# An antibody Fv against a Hint domain

A lysine on one of the target's strands has an aspartate and an asparagine close by, and the antibody's light chain reaches for this polar patch. The target is a Hedgehog/Intein (Hint) domain-containing protein.

Target sequence: MPKIDPDPIEEFDCKDQNGKPVIVSKHAILSESSALIGDKVRTSSASHTFRMNGREVIQIDEQTFKVPQTDQLLKIQP

Starting Fv: VH: EVQLQQSGPELVKPGASVKISCKASGYSSHGRYINWMKQSPEKSLEWIGEINSYSGETTDNQKFKAKATLTVDKSSSTAYMQLKSLTSEDSAVYYCARNILRYWGQGTSVTVSS VL: DIVLTQSPASLAVSLGQRATISCRASESLLEYGENYLQWYQQKPGQPPKVLIYAASILKSGVPARFSGSGSGTDFSLNIHPVEEDDIAMYFCQQFGKEPFTFGGGTKLEIK

The predicted pose of the binder on its target:
């Protein structure tokens, strides 16, 4: 698994389909090329992941995230 | 990262009104909701309500609907809570919070005395 | 309204030992595999500080000696090992149903 910066770049106030509040956070992905020991990962600033409660979510359009495991939709609140 | 700065302490007389401000600042916040809480002197916490800082729409705890009015000024990124018809039971520390209560302001003490 | 019942109301623990704080909800806080419960620490004269969200997820920057567990209606906050800096009030809080509500708090002291 790629190394994830635990400090989010952005946080989005969302609601699930039952109107409950959730936060989706955007995190930089820190890539590491592995060799035996001590190698550093080159960071790709264009690579990001979105998380909801530690669970990866997928942005499917400008205002919507999807939880792959449950197909739940999380709407960014306008 | 996210900072919430509240207005200073208030000492007021019964029957008066007070307006508390909560200004958001700091790193890239896309949060829409500002929540307000009351903490009584015995340390109990109560949720007053929330306001969408973009639309101005509110969701209020029915217990506080007649007591508190929530507003926002989008141009200054400032939320306000007005408390009216103050009594000694309104003496408390009031907090604003953002991101599902994950970032809290420093609190505003309101003391109602005769 | 969902009532959150914390126990104990007060807890004295020796340095280096384990503190366990319980929070029981009057209705389930579990939906779609997510528990809508957060834990807070509040030191005198300070606002509450989030420790744990979604019942078990440690907020970034919170020491690993804090942990949360439980699901549905029964939740626990554990602190192990307890340190001097942990003297504070601790609250649980739910987002499962409006109005959002808080537990009554647990005061942690060092023996």
């Amino acid at each position: 698994m790629p190394k994830i910066d635990p400090d989010p770049i952005e946080e989005f106030d969302c609601k699930d389909q039952n109107g409950k509040p959730v936060i989706v956070s955007k995190h930089a992905i820190l890539s590491e090329s592995s060799a035996l020991i001590g190698d550093k990962v080159r960071t790709s600033s264009a690579s990001h992941t979105f998380r909801m409660n530690g669970r990866e979510v997928i942005q499917i359009d400008e205002q919507t995230f999807k939880v792959p495991q449950t197909d739940q939709l999380l709407k960014i609140q306008p | 990262e996210v900072q919430l700065q509240q207005s200073g302490p208030e000492l007021v007389k019964p029957g008066a009104s007070v307006k508390i401000s909560c200004k958001a600042s700091g790193y890239s916040s896309h949060g829409r909701y500002i929540n307000w809480m009351k903490q009584s002197p015995e340390k109990s916490l109560e949720w007053i309500g929330e306001i969408n800082s973009y639309s101005g729409e509110t969701t209020d705890n029915q217990k506080f609907k007649a007591k508190a009015t929530l507003t926002v000024d989008k141009s200054s990124s400032t939320a306000y809570m007005q408390l009216k018809s103050l009594t000694s039971e309104d003496s408390a520390v009031y907090y604003c919070a953002r991101n599902i209560l994950r970032y809290w302001g420093q609190g505003t003490s309101v003391t109602v005395s005769s | 309204d969902i009532v959150l019942t914390q126990s104990p109301a007060s807890l004295a623990v020796s340095l280096g030992q384990r503190a366990t704080i319980s929070c029981r909800a009057s209705e389930s806080l579990l939906e779609y595999g997510e528990n809508y419960l957060q834990w807070y620490q509040q030191k005198p004269g300070q606002p509450p500080k989030v420790l744990i969200y979604a019942a078990s997820i440690l907020k970034s920057g919170v020491p690993a000696r804090f942990s949360g567990s439980g699901s549905g209606t029964d939740f626990s906050l554990n602190i192990h090992p307890v340190e001097e800096d942990d003297i504070a009030m601790y609250f649980c809080q739910q987002f499962g149903k409006e109005p959002f509500t808080f537990g009554g708090g647990t005061k942690l002291e060092i023996k």

The structures and effects we follow all come from modelling, and none has been tested at the bench. Numbering is sequential along each chain. Binder residues are marked heavy-chain or light-chain; unmarked residues belong to the target.

## The light-chain loops

We begin with light-chain F100Y, in CDR-L3. Against the target, this variant is predicted to perform better than the starting design. The phenylalanine rests on Pro21, whereas the tyrosine only grazes it, and a heavy-chain salt bridge to Lys15 disappears. These contacts don't explain the gain, but the variant becomes the running best.

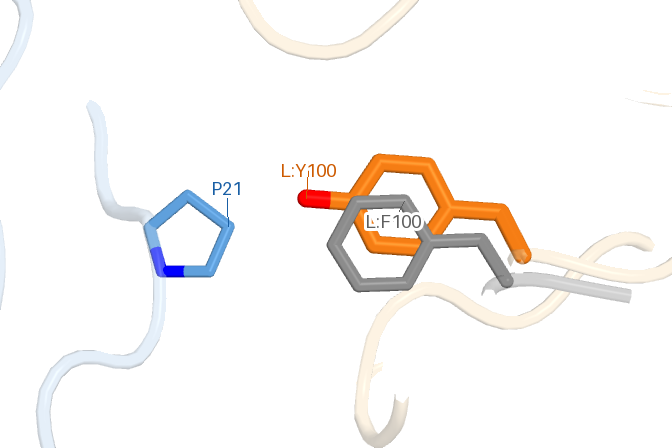
Light-chain F100Y beside Pro21, with the old side chain gray, the new one orange and target residues blue. Throughout, dashed lines are the polar contacts of just the one model drawn; the text follows the consensus of the predictions, so the two can differ.

Light-chain S60Y, in CDR-L2, produces modelled binding equivalent to that of the running best. A hydrogen bond to Asp7 gives way to packing against Pro6 and Asp7, apparently an even trade. We keep the serine.

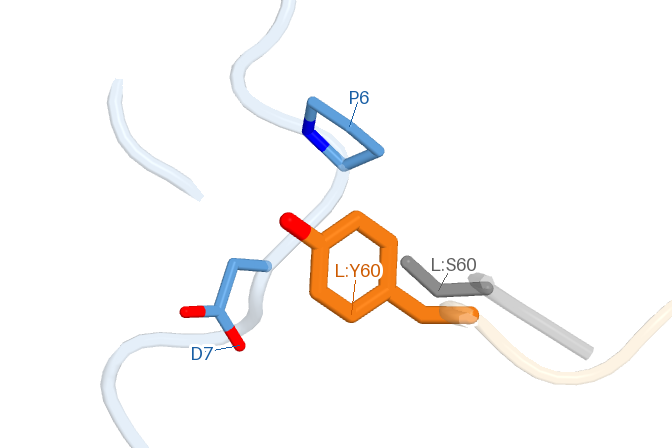
Light-chain S60Y with Pro6 and Asp7.

Next is light-chain G96T, in CDR-L3, and the prediction is a loss in affinity. The glycine backbone hydrogen-bonds to Lys20; with threonine, the model cannot place the binder reliably. A branched side chain may fit poorly here, though we have no dependable structure to check. Glycine stays.

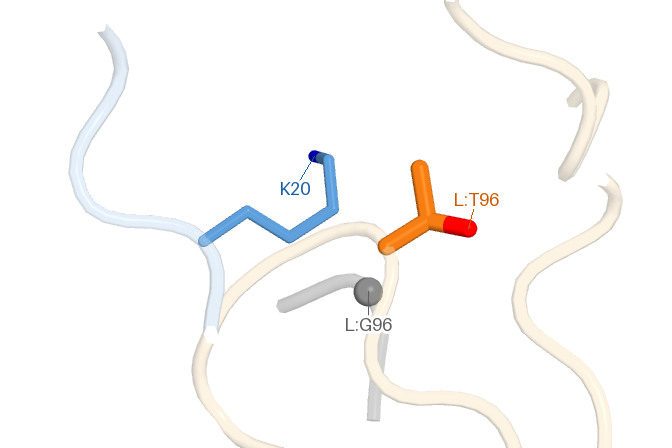
Light-chain G96T with Lys20.

## Around Glu11 and Asp13

Once heavy-chain Y27W, R32K and N99D and light-chain E34G are made, the binder is expected to grip far more loosely than the running best does. Beforehand, heavy-chain Tyr27 and Asn99 hydrogen-bond to Glu11, heavy-chain Arg32 holds Asp13 and Pro78, and light-chain Glu34 pairs with Arg55. Afterwards, no trustworthy arrangement emerges. We cannot single out a cause, and we discard the set.

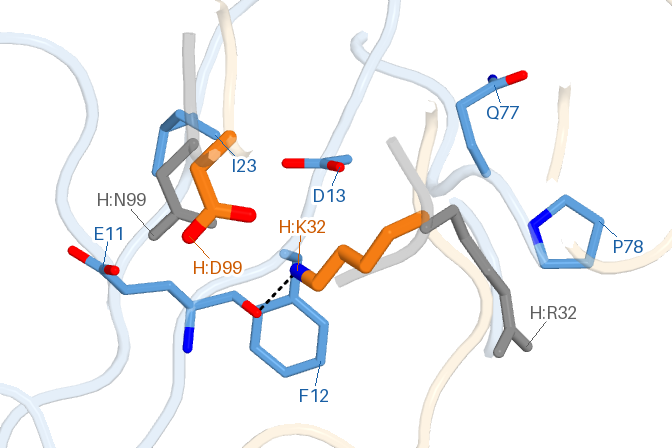
Heavy-chain R32K and N99D with Glu11, Asp13, Ile23, Gln77 and Pro78.

The next step combines heavy-chain G31Q and Y33L, in CDR-H1, and is predicted to perform far better than the running best. Where glycine hardly reaches the target, glutamine lies against Glu11 and hydrogen-bonds to it. Leucine gives up the tyrosine's hydrogen bond to Gln77, but keeps the packing on Asp13 and Gln77 and the backbone bond to Asp13. Heavy-chain Glu50 also regains its salt bridge with Lys15. A neutral amide plausibly suits this acidic strand, but the credit belongs to the pair, and both go forward.

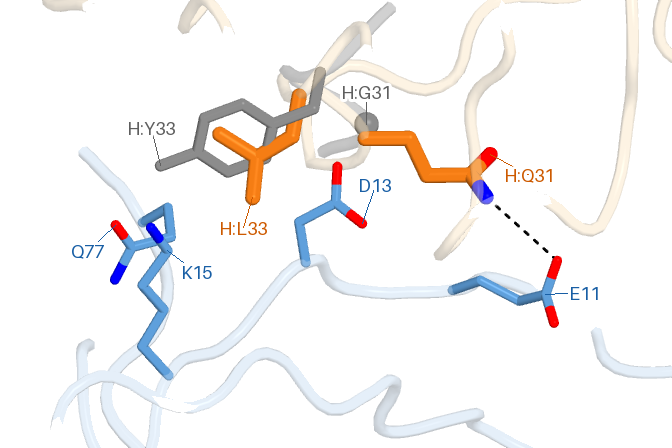
Heavy-chain G31Q and Y33L with Glu11, Asp13, Lys15 and Gln77.

## The Lys20 and Pro21 patch

Light-chain E31D, in CDR-L1, produces tighter predicted binding than the running best. Either acid forms a salt bridge with Lys20 and a hydrogen bond to Asn18, while sitting near the like charge of Asp16. Aspartate no longer packs on Lys20, so the contacts offer no clear reason; perhaps the shorter side chain pays less to hold still. We adopt it.

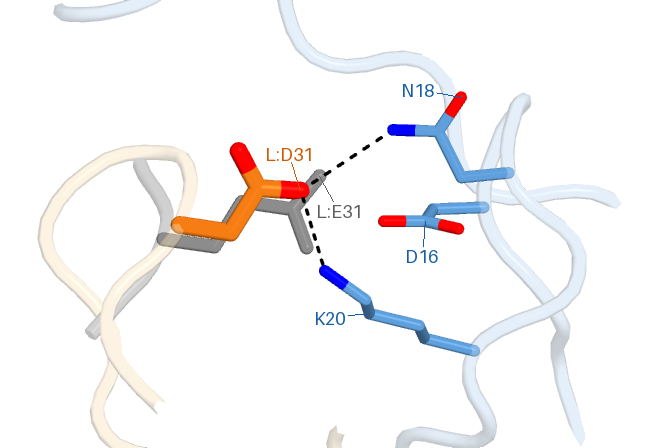
Light-chain E31D with Asp16, Asn18 and Lys20.

For light-chain D31E with F95Q, the model gives a loss in affinity. Glutamate packs on Lys20 again, and glutamine, in CDR-L3, takes over the phenylalanine's contact with Pro21. Undoing the previous step probably costs something, and a polar amide may be a poorer partner for the proline ring. Neither is kept.

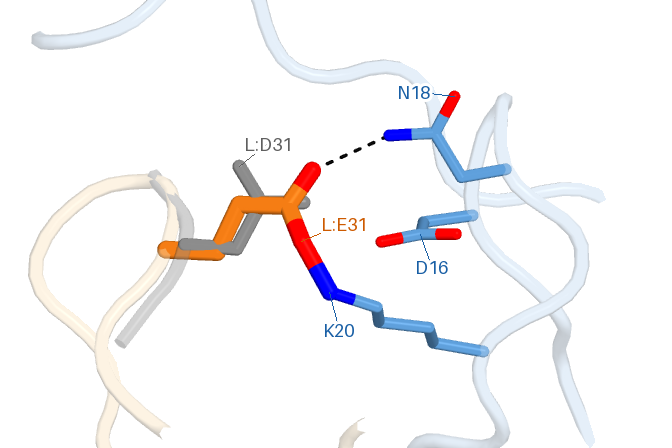
Light-chain D31E with Asp16, Asn18 and Lys20.

With light-chain D31A and A54M, the binder is expected to hold on more loosely than the running best. Alanine escapes the repulsion from Asp16 but forfeits the Lys20 salt bridge and the Asn18 hydrogen bond. In CDR-L2, methionine only brushes Asn53, which the smaller alanine packs against. Either change could be responsible, and we drop both.

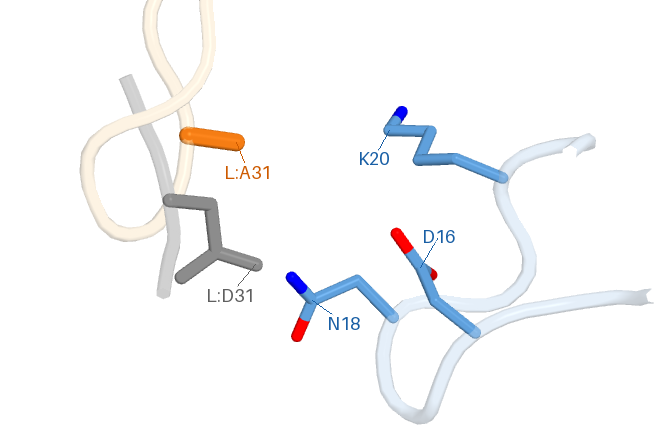
Light-chain D31A with Asp16, Asn18 and Lys20.

Now take heavy-chain R32P, S55T and I100V with light-chain F95L. This variant is predicted to outperform the running best. Proline exchanges the arginine's hydrogen bonds to Asp13 and Pro78 for packing on Asp13 and Gln77. Threonine reaches Pro78, where serine has no lasting contact. Valine preserves the contacts with Pro21, Val22 and Ile23, and leucine stays on Pro21. Light-chain Asp31 now packs on Lys20 without a salt bridge. Compact side chains may fit these surfaces more snugly, though none is tested alone. The whole set enters the running best.

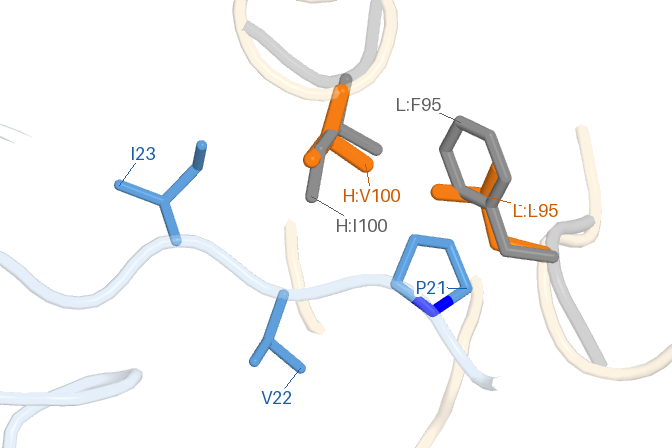
Heavy-chain I100V and light-chain F95L with Pro21, Val22 and Ile23.

## The Asp13 strand and the target's C-terminus

Heavy-chain L33K with Y54F produces looser computed binding than the running best. Lysine retains the leucine's contacts but brings a positive charge close to Lys15. At heavy-chain position 54, in CDR-H2, either ring merely skims Pro78. Repulsion is the likelier explanation, although the pair doesn't isolate it. The running best stands.

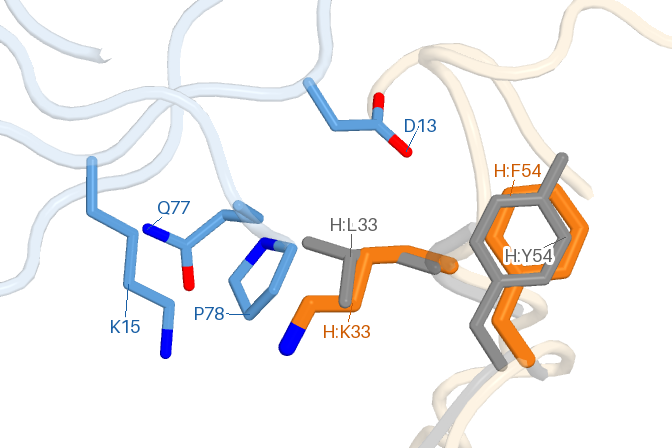
Heavy-chain L33K and Y54F with Asp13, Lys15, Gln77 and Pro78.

We turn to heavy-chain P32L and Y54Q with light-chain E34G and G96N: a predicted loss in affinity. Leucine makes a backbone bond to Asp13 but loses the proline's packing, and glutamine remains marginal at Pro78. Asparagine still hydrogen-bonds to Lys20, so glycine is not the only residue that can engage it. Removing the light-chain glutamate sacrifices the Arg55 salt bridge and the hold on Met52 and Asn53. That looks costly, but the blame is shared, and nothing carries forward.

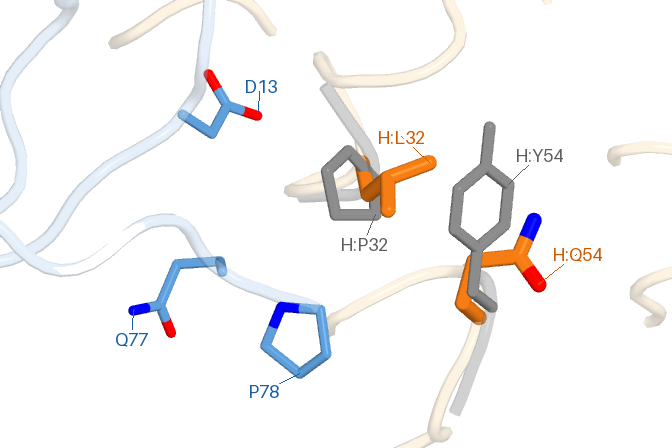
Heavy-chain P32L and Y54Q with Asp13, Gln77 and Pro78.

Once heavy-chain N99D is made by itself, in CDR-H3, the binder is expected to grip about as tightly as the running best. A hydrogen bond to Glu11 becomes a like-charge encounter, while packing on Ile23 survives. New contacts from heavy-chain Gln31 to Phe12 and Asp13 may compensate. We retain asparagine.

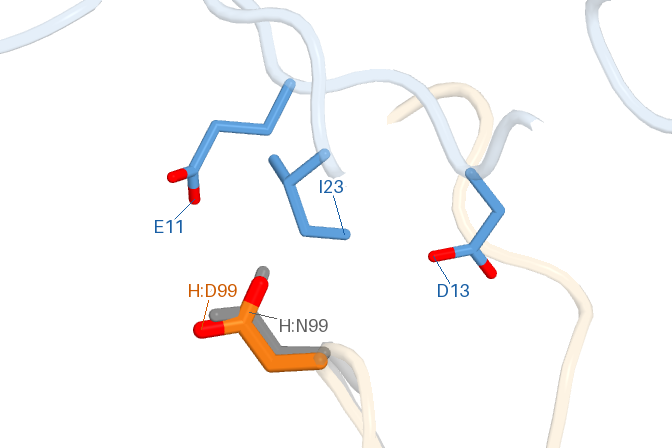
Heavy-chain N99D with Glu11, Asp13 and Ile23.

## Beside Arg55

The light-chain G33L variant, in CDR-L1, is predicted to perform on par with the running best. Glycine's backbone bond to Arg55 is replaced by leucine packing on Arg55 and Thr70. There seems to be room for bulk without much reward, so glycine remains.

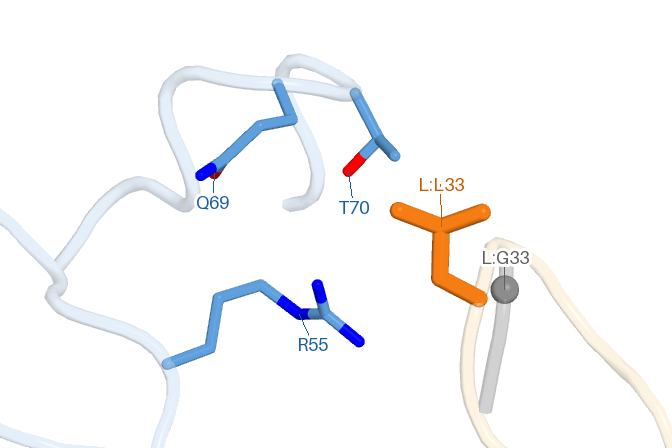
Light-chain G33L with Arg55, Gln69 and Thr70.

## CDR-H1 and CDR-H2

Heavy-chain L33P produces looser modelled binding than the running best. Proline still packs on Asp13 and Gln77, but the backbone bond to Asp13, which tyrosine, leucine and lysine all make, is gone. So is the backbone pairing of heavy-chain His30 with Asp13. Proline has no backbone NH and restricts the chain, so it probably disturbs the loop's alignment with this strand. Leucine stays.

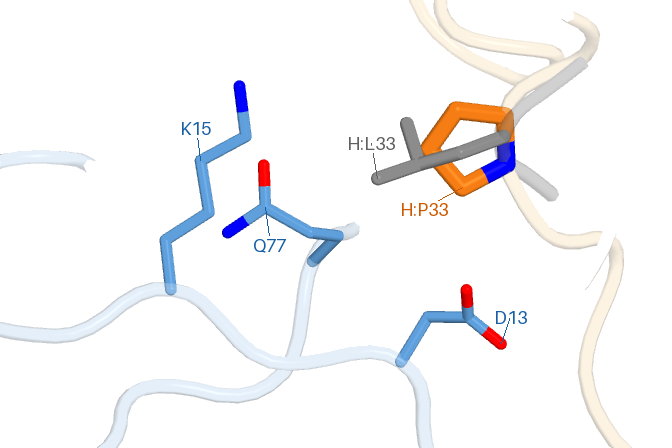
Heavy-chain L33P with Asp13, Lys15 and Gln77.

For heavy-chain Q31K with N52F, the prediction is a loss in affinity. Although lysine might seem suited to an acidic strand, it leaves Glu11 and Asp13 for Pro78. Phenylalanine loses the asparagine's hydrogen bond to the Pro78 backbone and makes only glancing contacts. Heavy-chain His30 and Pro32 also lose contacts with Asp13, suggesting that the loop shifts. We keep neither substitution.

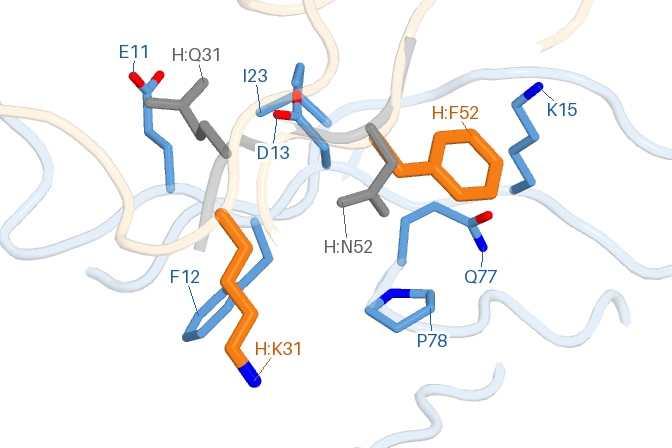
Heavy-chain Q31K and N52F with Glu11, Asp13, Lys15, Gln77 and Pro78.

## What the target asks of a binder

The best design overall carries heavy-chain G31Q, R32P, Y33L, S55T and I100V, and light-chain E31D, F95L and F100Y. It is predicted to bind far better than the start, and the model is confident of its interface.

Final Fv: VH: EVQLQQSGPELVKPGASVKISCKASGYSSHQPLINWMKQSPEKSLEWIGEINSYTGETTDNQKFKAKATLTVDKSSSTAYMQLKSLTSEDSAVYYCARNVLRYWGQGTSVTVSS VL: DIVLTQSPASLAVSLGQRATISCRASESLLDYGENYLQWYQQKPGQPPKVLIYAASILKSGVPARFSGSGSGTDFSLNIHPVEEDDIAMYFCQQLGKEPYTFGGGTKLEIK

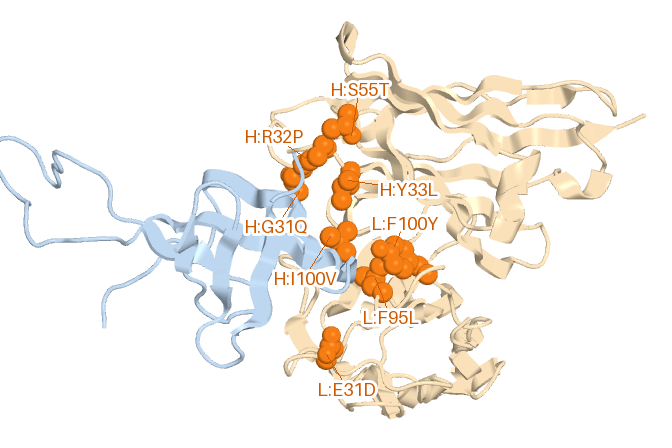
The final complex, with the target pale blue, the binder pale orange and side chains that differ from the start as orange spheres.

The predictions favor a CDR-H1 that lies closely along Glu10 to Asp13, with heavy-chain His30, a neutral amide at 31, proline at 32, and leucine at 33 with its backbone free to bond. Heavy-chain Glu50 answers Lys15, while the modest polar side chains of heavy-chain Asn52 and Thr55 meet Pro78.

Over Pro21 to Ile23, they favor nonpolar surface from heavy-chain Val100 and light-chain Leu95 and Tyr100. Around Lys20 they favor a short acid at light-chain 31 and glycine at light-chain 96, and at Arg55 they retain light-chain Glu34. Much of this evidence comes from grouped substitutions, so individual preferences are tentative.

The clearest things to avoid in these models are proline at heavy-chain 33 and threonine at light-chain 96. With less certainty, they also disfavor a positive charge beside Lys15 and removing the light-chain acids that face Lys20 and Arg55.